# Designing a nanobody against a winged helix protein

The target is a bacterial winged helix DNA-binding domain-containing protein.

Target sequence: MATFDHKEINDVIHGRVRLAIMSFLASHSGADDEGGINFTHLKKSINVSDGNLSTHMRKLEEAGYLQVTKQFKGKRPQTLCQLTEEGMSAFKAYLAHLESLLPPR

Starting nanobody, numbered sequentially along the chain: EVQLVESGGGLVQPGRSLTLSCAASGFTFDISFDGWYRQAPGKQRELVAAILLSYTKYADSVKGRFTISRDNAKNSIYLQMNSLRPEDTALYYCARLNIRDSGDRDAYWGQGTQVTVSS

This is the structural model for those sequences.
């Protein structure tokens, strides 16, 4: 396996809100519906405003790390999201990079 | 001054539980990657559990038995160790990596607390 270069931090993930989104979705085993976690659930769990969440979700989606599904549950519109395989891989690489920054004791 | 101080180690019988605590002091609160590592005599240090915000990670050997958690109000990291086995015997360390938007990072280790699992 290639050794991670500690100069190569992932700037898409390394933001406060985007890191919170990634860490929540990577850790959460349940789903609100097919397609993942709904917007309201995610917003409440990471404690951000609607606009702030939408902006950062879009950035993660544009990077290919987040899949966003818009659908109806009955007659109610809902937005769902989940990490893509690329997103999960990038998050795990981000964690491995952080681990590599811990000096030997 | 910045410090990490572990406590809660001791001698316990197999199958029992212990809770380790790591008190962090002197830190300006921020996002951190926190972990528990362990080292048995003659062995390399290994990651036991790590936590970053809501994400947790465990070594395969402790999954289902150990739980890492963090209390931001007390600036403390915990390791709940259930169903302890003799092979869990080791010196346990907490570690913290502060994460900053600038990319700057500071890493710290505690002094360690001994856990001994023996009949």
């Amino acid at each position: 396996m290639a050794t991670f270069d500690h100069k190569e931090i992932n700037d898409v993930i390394h933001g406060r809100v985007r890191l919170a989104i990634m860490s929540f979705l990577a850790s959460h085993s349940g789903a609100d519906d097919e397609g993942g976690i709904n917007f309201t659930h995610l917003k409440k769990s990471i404690n951000v405003s609607d606009g702030n969440l939408s902006t950062h979700m879009r950035k993660l989606e544009e990077a290919g790390y987040l899949q966003v599904t818009k659908q109806f549950k009955g007659k109610r519109p809902q937005t769902l999201c989940q990490l893509t395989e690329e997103g999960m891989s990038a998050f795990k690489a981000y964690l491995a990079h952080l681990e590599s920054l811990l000096p030997p004791r | 001054e910045v410090q990490l101080v572990e406590s809660g180690g001791g001698l316990v019988q197999p199958g029992r539980s212990l809770t380790l605590s790591c008190a962090a002091s002197g830190f300006t609160f921020d996002i951190s990657f926190d972990g528990w590592y362990r080292q048995a005599p003659g062995k390399q240090r290994e990651l036991v559990a790590a936590i970053l915000l809501s994400y947790t990670k465990y070594a395969d050997s402790v999954k289902g038995r150990f739980t890492i958690s963090r209390d931001n109000a007390k600036n403390s990291i915990y390791l709940q160790m259930n169903s302890l086995r003799p092979e869990d015997t080791a010196l346990y360390y907490c570690a913290r990596l502060n994460i900053r938007d600038s990319g700057d990072r500071d890493a710290y280790w505690g002094q360690g607390t001994q856990v001994t699992v023996s009949s």

Every structure and outcome described here is a computed prediction, and none has been measured.

## Design 1: S54I and Y55N

Both mutations fall in the binder's CDR2. Ser54 hydrogen-bonds to the target's Ser27 and Phe24 backbone, while Tyr55 lies against target Ser23, Ala26, Ser27, Phe91 and Leu95.

The design ranks far lower than the starting nanobody, which remains the baseline. No reliable binding arrangement emerges. Losing a hydrogen-bonding hydroxyl and a broad aromatic surface together probably undermines the loop's hold, though the two effects cannot be separated.

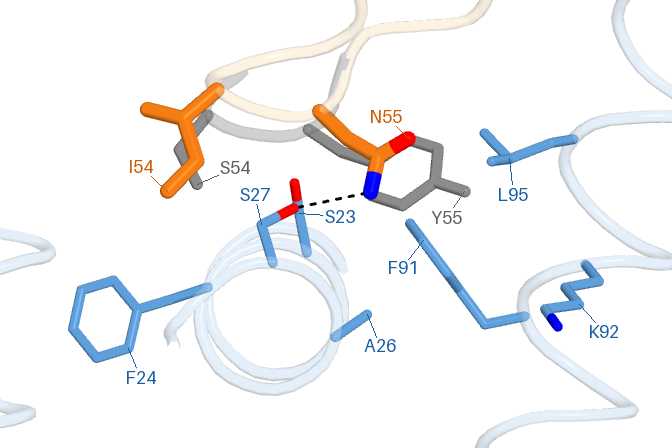
Y55N and S54I near target Ser23, Phe24, Ser27 and Phe91, with old side chains gray, new ones orange and target residues blue. Throughout, dashed lines are the polar contacts of just the one model drawn; the description keeps to bonds found in a majority of the models.

## Design 2: L52V and D106S

Leu52 in CDR2 touches target Leu19 and Leu95. Asp106 in CDR3 has no steady partner.

The predicted effect is positive, and both mutations enter the baseline. Val52 keeps the leucine contacts and adds a backbone hydrogen bond to target Ser23, while Ser106 meets target Met1. The shorter valine may let CDR2 settle closer, or removing the aspartate's charge may help CDR3.

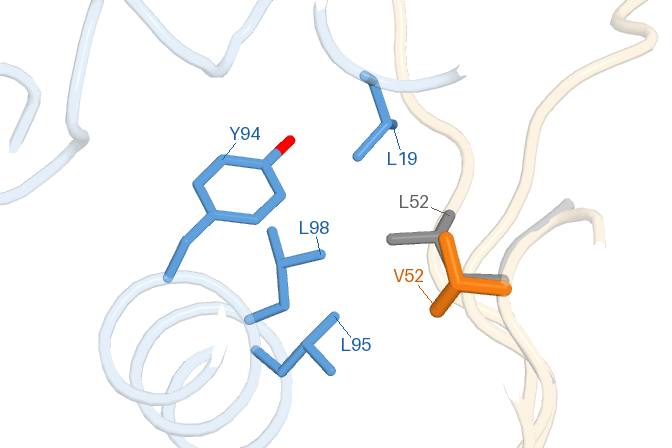
L52V beside target Leu19, Tyr94, Leu95 and Leu98.

## Design 3: Y55R

Binder Tyr55 spans target Ser23, Ala26, Ser27, Phe91 and Leu95, and its backbone hydrogen-bonds to Ser23.

With arginine here, the nanobody is predicted to bind much more weakly, so tyrosine stays. The variant cannot be placed on the target with confidence. A flexible, charged side chain is probably a poor substitute for a flat ring on this partly hydrophobic patch.

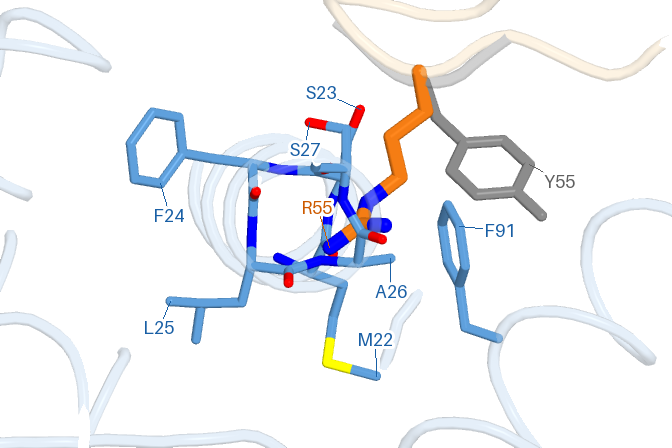
Y55R laid onto the earlier design's pose, near target Ser23, Ala26, Ser27 and Phe91.

## Design 4: F33W

Phe33 in CDR1 rests on Leu98 and Glu99 of a target helix.

The ranking is essentially unchanged, and the baseline keeps phenylalanine. Trp33 holds both contacts and reaches target Leu102. Binder Asp30 also meets target Arg16, but Val52 leaves target Leu19 and Asp101 loses its hydrogen bond to the Arg16 backbone. There seems to be room for a larger ring, with gains and losses roughly cancelling.

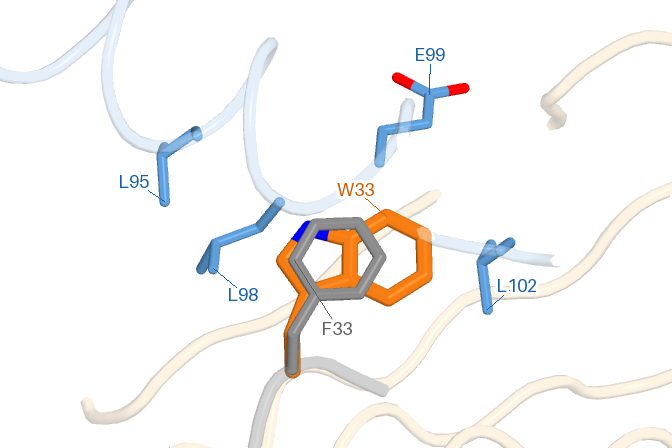
F33W against target Leu95, Leu98, Glu99 and Leu102.

## Design 5: S54H and A107M

In this baseline, binder Ser54 hydrogen-bonds to target Ser23 and Ser27. Ala107 in CDR3 sits against target Leu102 and Pro103.

The predicted effect is strongly negative, and neither mutation is kept. His54 touches target Phe24 and bonds to Ser27 through its backbone, but the serine's side-chain hydrogen bonds are gone. Met107 has the same partners as alanine. Lost polar bonds or extra bulk at either site could be responsible.

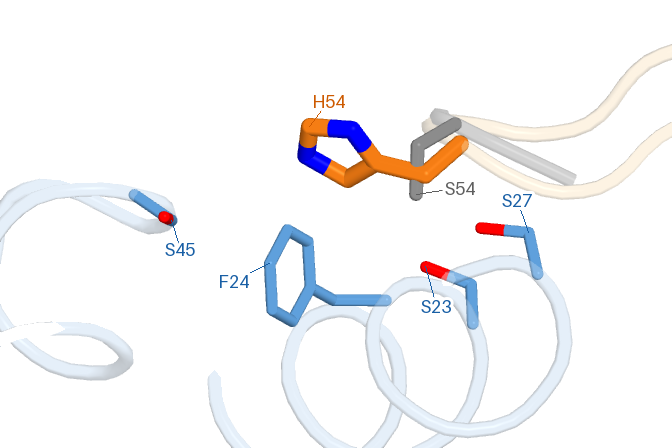
S54H with target Ser23, Phe24, Ser27 and Ser45.

## Design 6: L53V and Y55L

Leu53 in CDR2 covers target Leu19, Ala20 and Ser23. Nearby, binder Tyr55 bridges from that helix to target Phe91 and Leu95.

This pair ranks far below the baseline and is dropped. Its position on the target is uncertain. Both replacements are hydrophobic but smaller, which suggests that CDR2 needs reach and shape as well as a nonpolar surface.

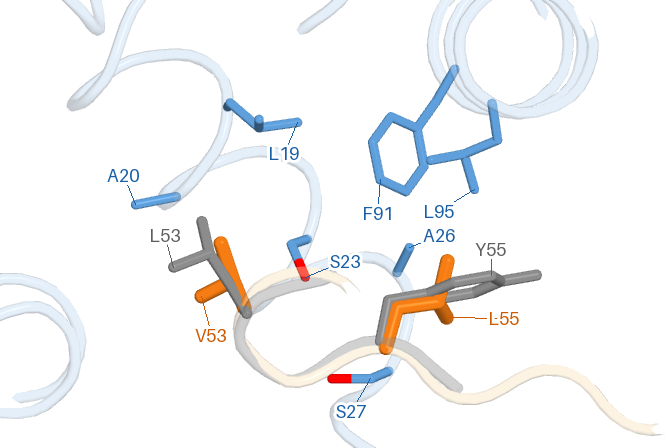
Y55L and L53V near target Leu19, Ala20, Ser23, Phe91 and Leu95.

## Design 7: Y55Q and D101Y

Binder Tyr55 contacts target Ser23, Ala26, Ser27, Phe91 and Leu95. Asp101 in CDR3 hydrogen-bonds to the backbone of target Arg16.

The design ranks about level with the baseline, which stands. Gln55 retains only Phe91 and Leu95, while Tyr101 lies along target His14, Gly15 and Arg16. Other contacts shift: binder Ile31 moves from target Arg16 to Leu19, and binder Tyr93 gains a hydrogen bond to target Arg105. The new tyrosine may compensate for the lost one, but neither mutation is tested alone.

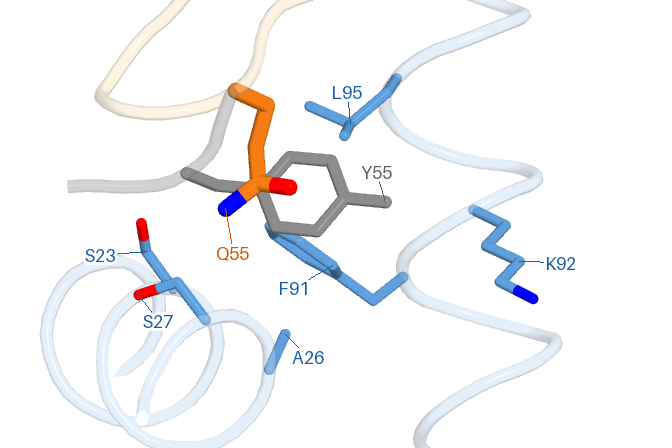
Y55Q among target Ser23, Ala26, Ser27, Phe91 and Leu95.

## Design 8: R105K

The binder's own Arg105, in CDR3, touches target Phe4 and Ile9 and hydrogen-bonds to His14.

The predicted effect is neutral, and lysine is not adopted. Lys105 makes no lasting contact, binder Asp101 loses its bond to target Arg16, and binder Phe33 picks up target Leu102. The arginine's contacts therefore seem to contribute little overall.

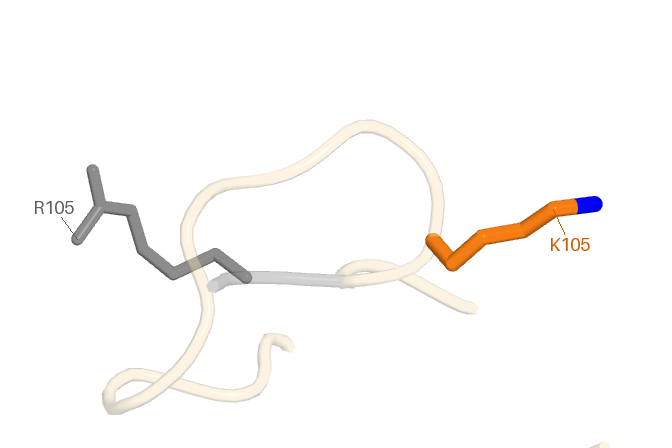
R105K, with the old binder laid onto the new pose and no target residue close enough to draw.

## Design 9: F33L and S106T

Binder Phe33 leans on target Leu98 and Glu99, and binder Ser106 on target Met1.

The variant is predicted to bind more weakly, leaving the baseline unchanged. Leu33 keeps the same partners, whereas Thr106 loses Met1. Leucine may cover the helix less fully than a ring does, or the lost CDR3 contact may matter.

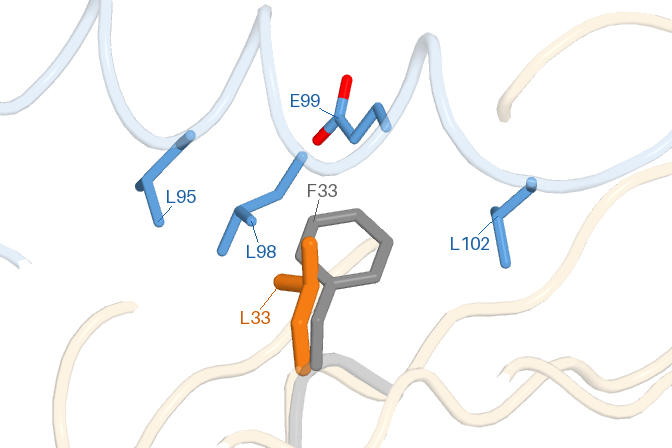
F33L facing target Leu95, Leu98, Glu99 and Leu102.

## Design 10: L97I

Leu97 in CDR3 contacts target Leu98 and Leu101.

Isoleucine ranks higher and becomes part of the baseline. Ile97 keeps Leu98 and trades Leu101 for Leu102. The gain comes even though binder Val52 loses target Leu19 and binder Asp101 loses its bond to target Arg16. Because leucine and isoleucine are isomers, shape is the likely reason: branching nearer the backbone may fit this helix face better.

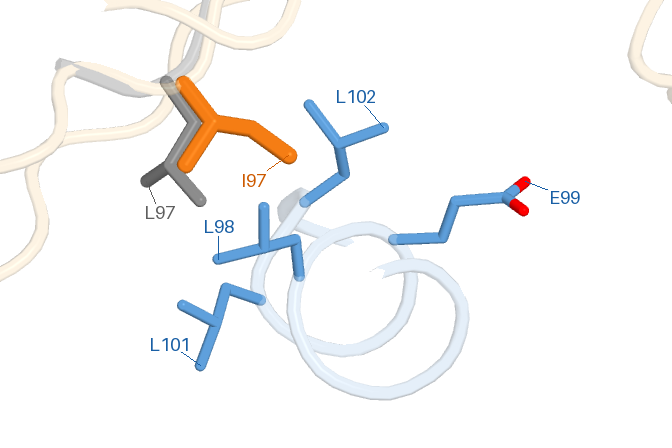
L97I beside target Leu98, Glu99, Leu101 and Leu102.

## Design 11: Y55Q and I97G

Binder Tyr55 occupies the patch between target Ser23 and Phe91, while binder Ile97 lies on target Leu98 and Leu102.

Predicted binding is much weaker, and both mutations are discarded. The complex has no dependable geometry. Glycine removes a hydrophobic side chain and loosens the backbone, so together with the loss of the ring it probably weakens CDR2 and CDR3 at once.

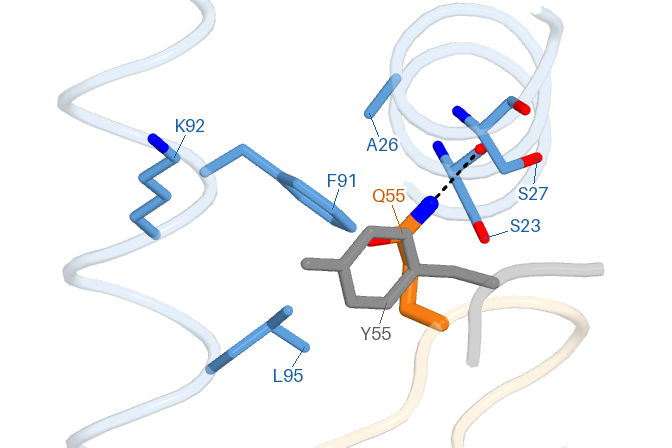
Y55Q near target Ser23, Ser27, Phe91 and Leu95.

## Design 12: A107D

Binder Ala107 now rests against target Leu102.

Aspartate has a large negative predicted effect, so alanine remains. Asp107 only grazes target Leu101, Leu102 and Pro103. Polar contacts rearrange elsewhere: binder Asp101 gains a salt bridge to target Arg16, for example, while binder Tyr37 loses its hydrogen bond to target Glu99. The likely cost is placing a carboxylate beside nonpolar residues that cannot replace the water it sheds.

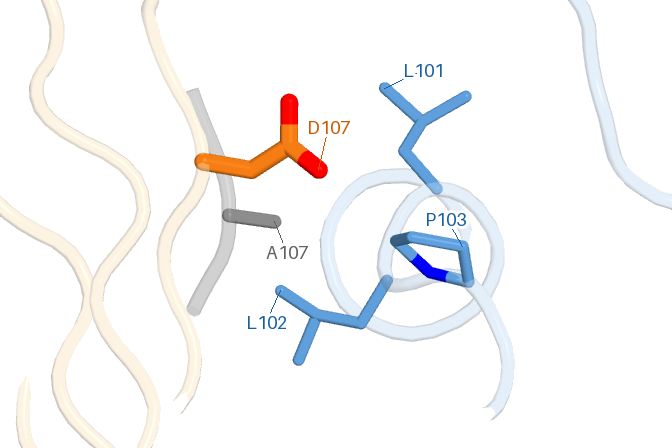
A107D next to target Leu101, Leu102 and Pro103.

## Design 13: F33W and S54G

Binder Phe33 touches target Leu95, Leu98 and Glu99. Binder Ser54 hydrogen-bonds to the target's Ser27 and Phe24 backbone.

The combination ranks much lower and is set aside. Trp33 exchanges Leu95 for Leu102, Gly54 hardly reaches Ser27, and binder Tyr37 loses its bond to target Glu99. F33W alone is neutral in design 4, so suspicion falls on the missing serine, although that comparison uses an earlier baseline.

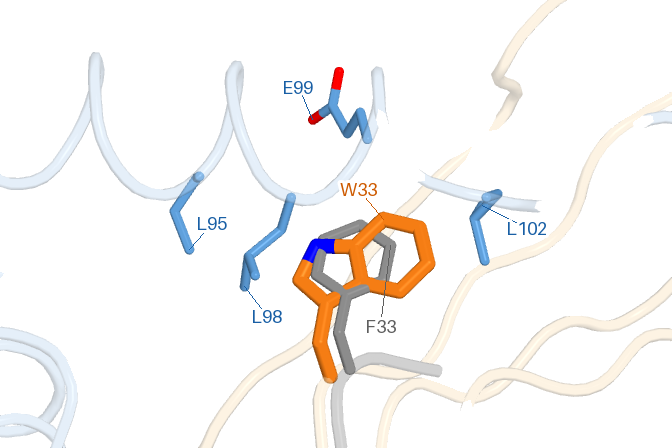
F33W alongside target Leu95, Leu98, Glu99 and Leu102.

## Design 14: I99L

Ile99 in CDR3 contacts target His14 and Leu98.

Predicted binding stays about the same, and the baseline keeps isoleucine. Leu99 has the same partners, though the backbone of binder Arg100 loses a hydrogen bond to target His14. Unlike position 97, this site appears indifferent to where the side chain branches.

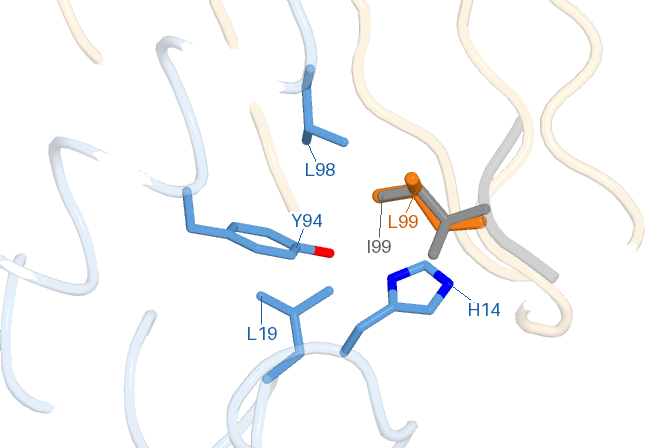
I99L among target His14, Leu19, Tyr94 and Leu98.

## Design 15: I31T and R105I

Ile31 in CDR1 touches target Arg16. In this baseline, binder Arg105 lies against target Leu101.

The design is predicted to bind more tightly, and both mutations are carried forward. Thr31 only brushes target Arg16 and Leu19, while Ile105 contacts target His14 and Leu101. Binder Asp101 forms a salt bridge with Arg16, and the backbone hydrogen bond to His14 passes from binder Arg100 to Gly103. Isoleucine may suit the surface around Leu101, and threonine may free Arg16 for pairing, but the credit belongs to the pair.

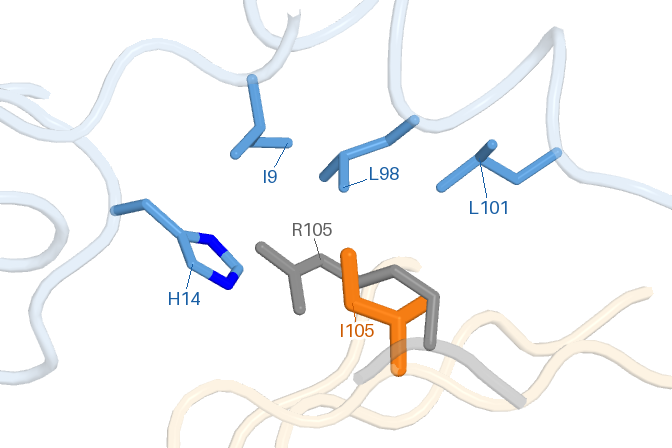
R105I near target Ile9, His14, Leu98 and Leu101.

## Design 16: D30G

Asp30 in CDR1 has no consistent contact with the target.

The ranking hardly moves, and aspartate is retained. Gly30 finds no partner either, as might be expected outside the main interface. Binder Ser54 loses hydrogen bonds to target Phe24 and Ser27, and the contacts do not explain why this carries no clear cost.

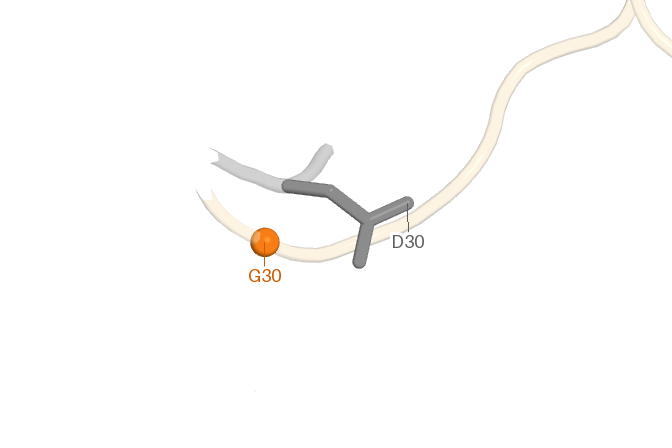
D30G, with no target residue near enough to be drawn.

## Design 17: F33Y and I97G

These binder residues share a target helix, with Phe33 on Leu95 and Leu98, and Ile97 on Leu98 and Leu102.

Their replacement has a strongly negative predicted effect, and the baseline holds. Tyr33 extends to target Glu99 and Leu102 and hydrogen-bonds to the glutamate, while Gly97 scarcely meets Leu102. Binder Tyr37 loses its own bond to Glu99, and binder Asp30 gains a salt bridge to target Arg16. One reading is that the new contacts cannot repay lost hydrophobic packing, though the tyrosine may carry a cost too.

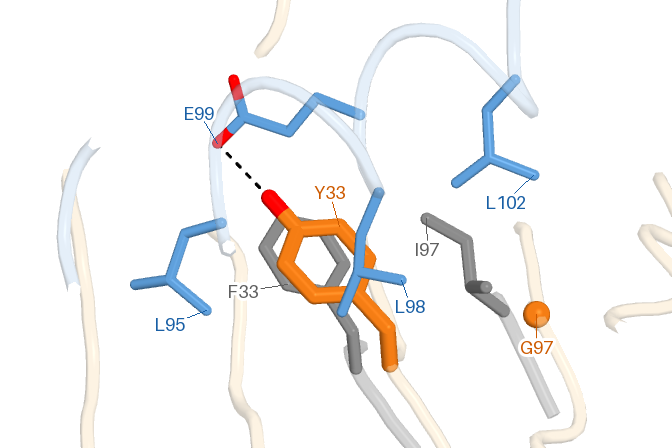
F33Y and I97G against target Leu95, Leu98, Glu99 and Leu102.

## Design 18: S54N and I97A

Binder Ser54 bonds to the target's Phe24 backbone and Ser27, and binder Ile97 covers target Leu98 and Leu102.

This variant ranks far lower and is not kept. Asn54 makes only a backbone hydrogen bond to target Ser23, and Ala97 reaches Leu102 but not Leu98. In the binder framework, Tyr37 loses its bond to target Glu99 and Arg45 leaves target Arg105. Asparagine may be too large for the serine's bonding geometry, and alanine too small for the isoleucine's space.

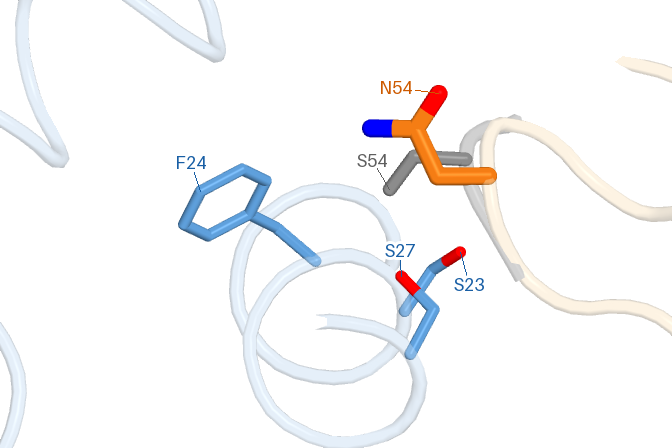
S54N beside target Ser23, Phe24 and Ser27.

## Design 19: Y55Q and R96S

Binder Tyr55 lies across target Ser23, Ala26, Ser27, Phe91 and Leu95. Arg96 in CDR3 only skims target Leu102.

The nanobody is predicted to bind far more weakly, and the baseline is unchanged. No trustworthy pose is available to supply new contacts. Glutamine may fall short without the Tyr101 that accompanies it in design 7, or Arg96 may support the shape of CDR3.

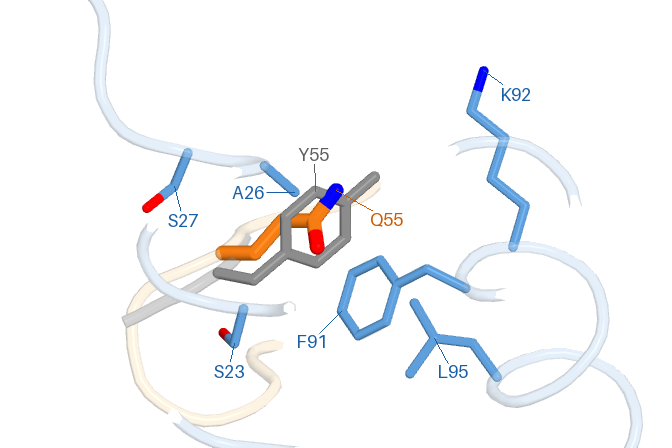
Y55Q with target Ser23, Ala26, Ser27, Phe91 and Leu95.

## The final design

The best overall is design 15, which carries I31T, L52V, L97I, R105I and D106S. It ranks far higher than the starting nanobody, and its interface is predicted with confidence.

Final sequence: EVQLVESGGGLVQPGRSLTLSCAASGFTFDTSFDGWYRQAPGKQRELVAAIVLSYTKYADSVKGRFTISRDNAKNSIYLQMNSLRPEDTALYYCARINIRDSGDISAYWGQGTQVTVSS

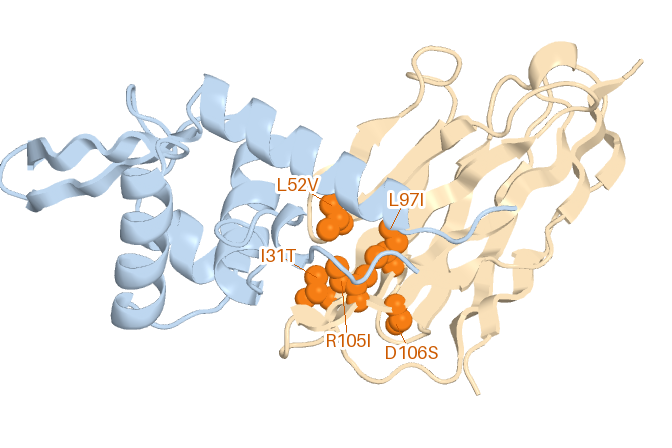
The whole final complex, with the target pale blue, the binder pale orange and side chains that differ from the start as orange spheres.

## What this target wants from a binder

The predictions favor a closely fitted hydrophobic surface over target Leu95, Leu98, Leu101 and Leu102. On the binder, this means an aromatic ring at 33, isoleucine at 97, isoleucine or leucine at 99, and a small nonpolar residue at 107. Val52 and Ile105 join this surface, although each is favored only as part of a pair. Framework Tyr37 and Trp109, never mutated, add packing and hydrogen-bond to the target's Glu99 and Pro103 backbone, respectively.

Along target Leu19 to Ser27, the predictions favor CDR2 with Leu53, a small hydrogen-bonding serine at 54, and a tyrosine at 55 that bridges to target Phe91 and Leu95. At the polar edge, the best model pairs binder Asp101 with target Arg16, and the binder's Gly103 backbone with target His14.

The clearest things to avoid are arginine at 55 and aspartate at 107, each strongly unfavorable on its own. Every design that replaces Ser54 or shrinks Ile97 also ranks far lower, though always with a second mutation present. The predictions favor preserving these well-fitted side chains over simply adding contacts.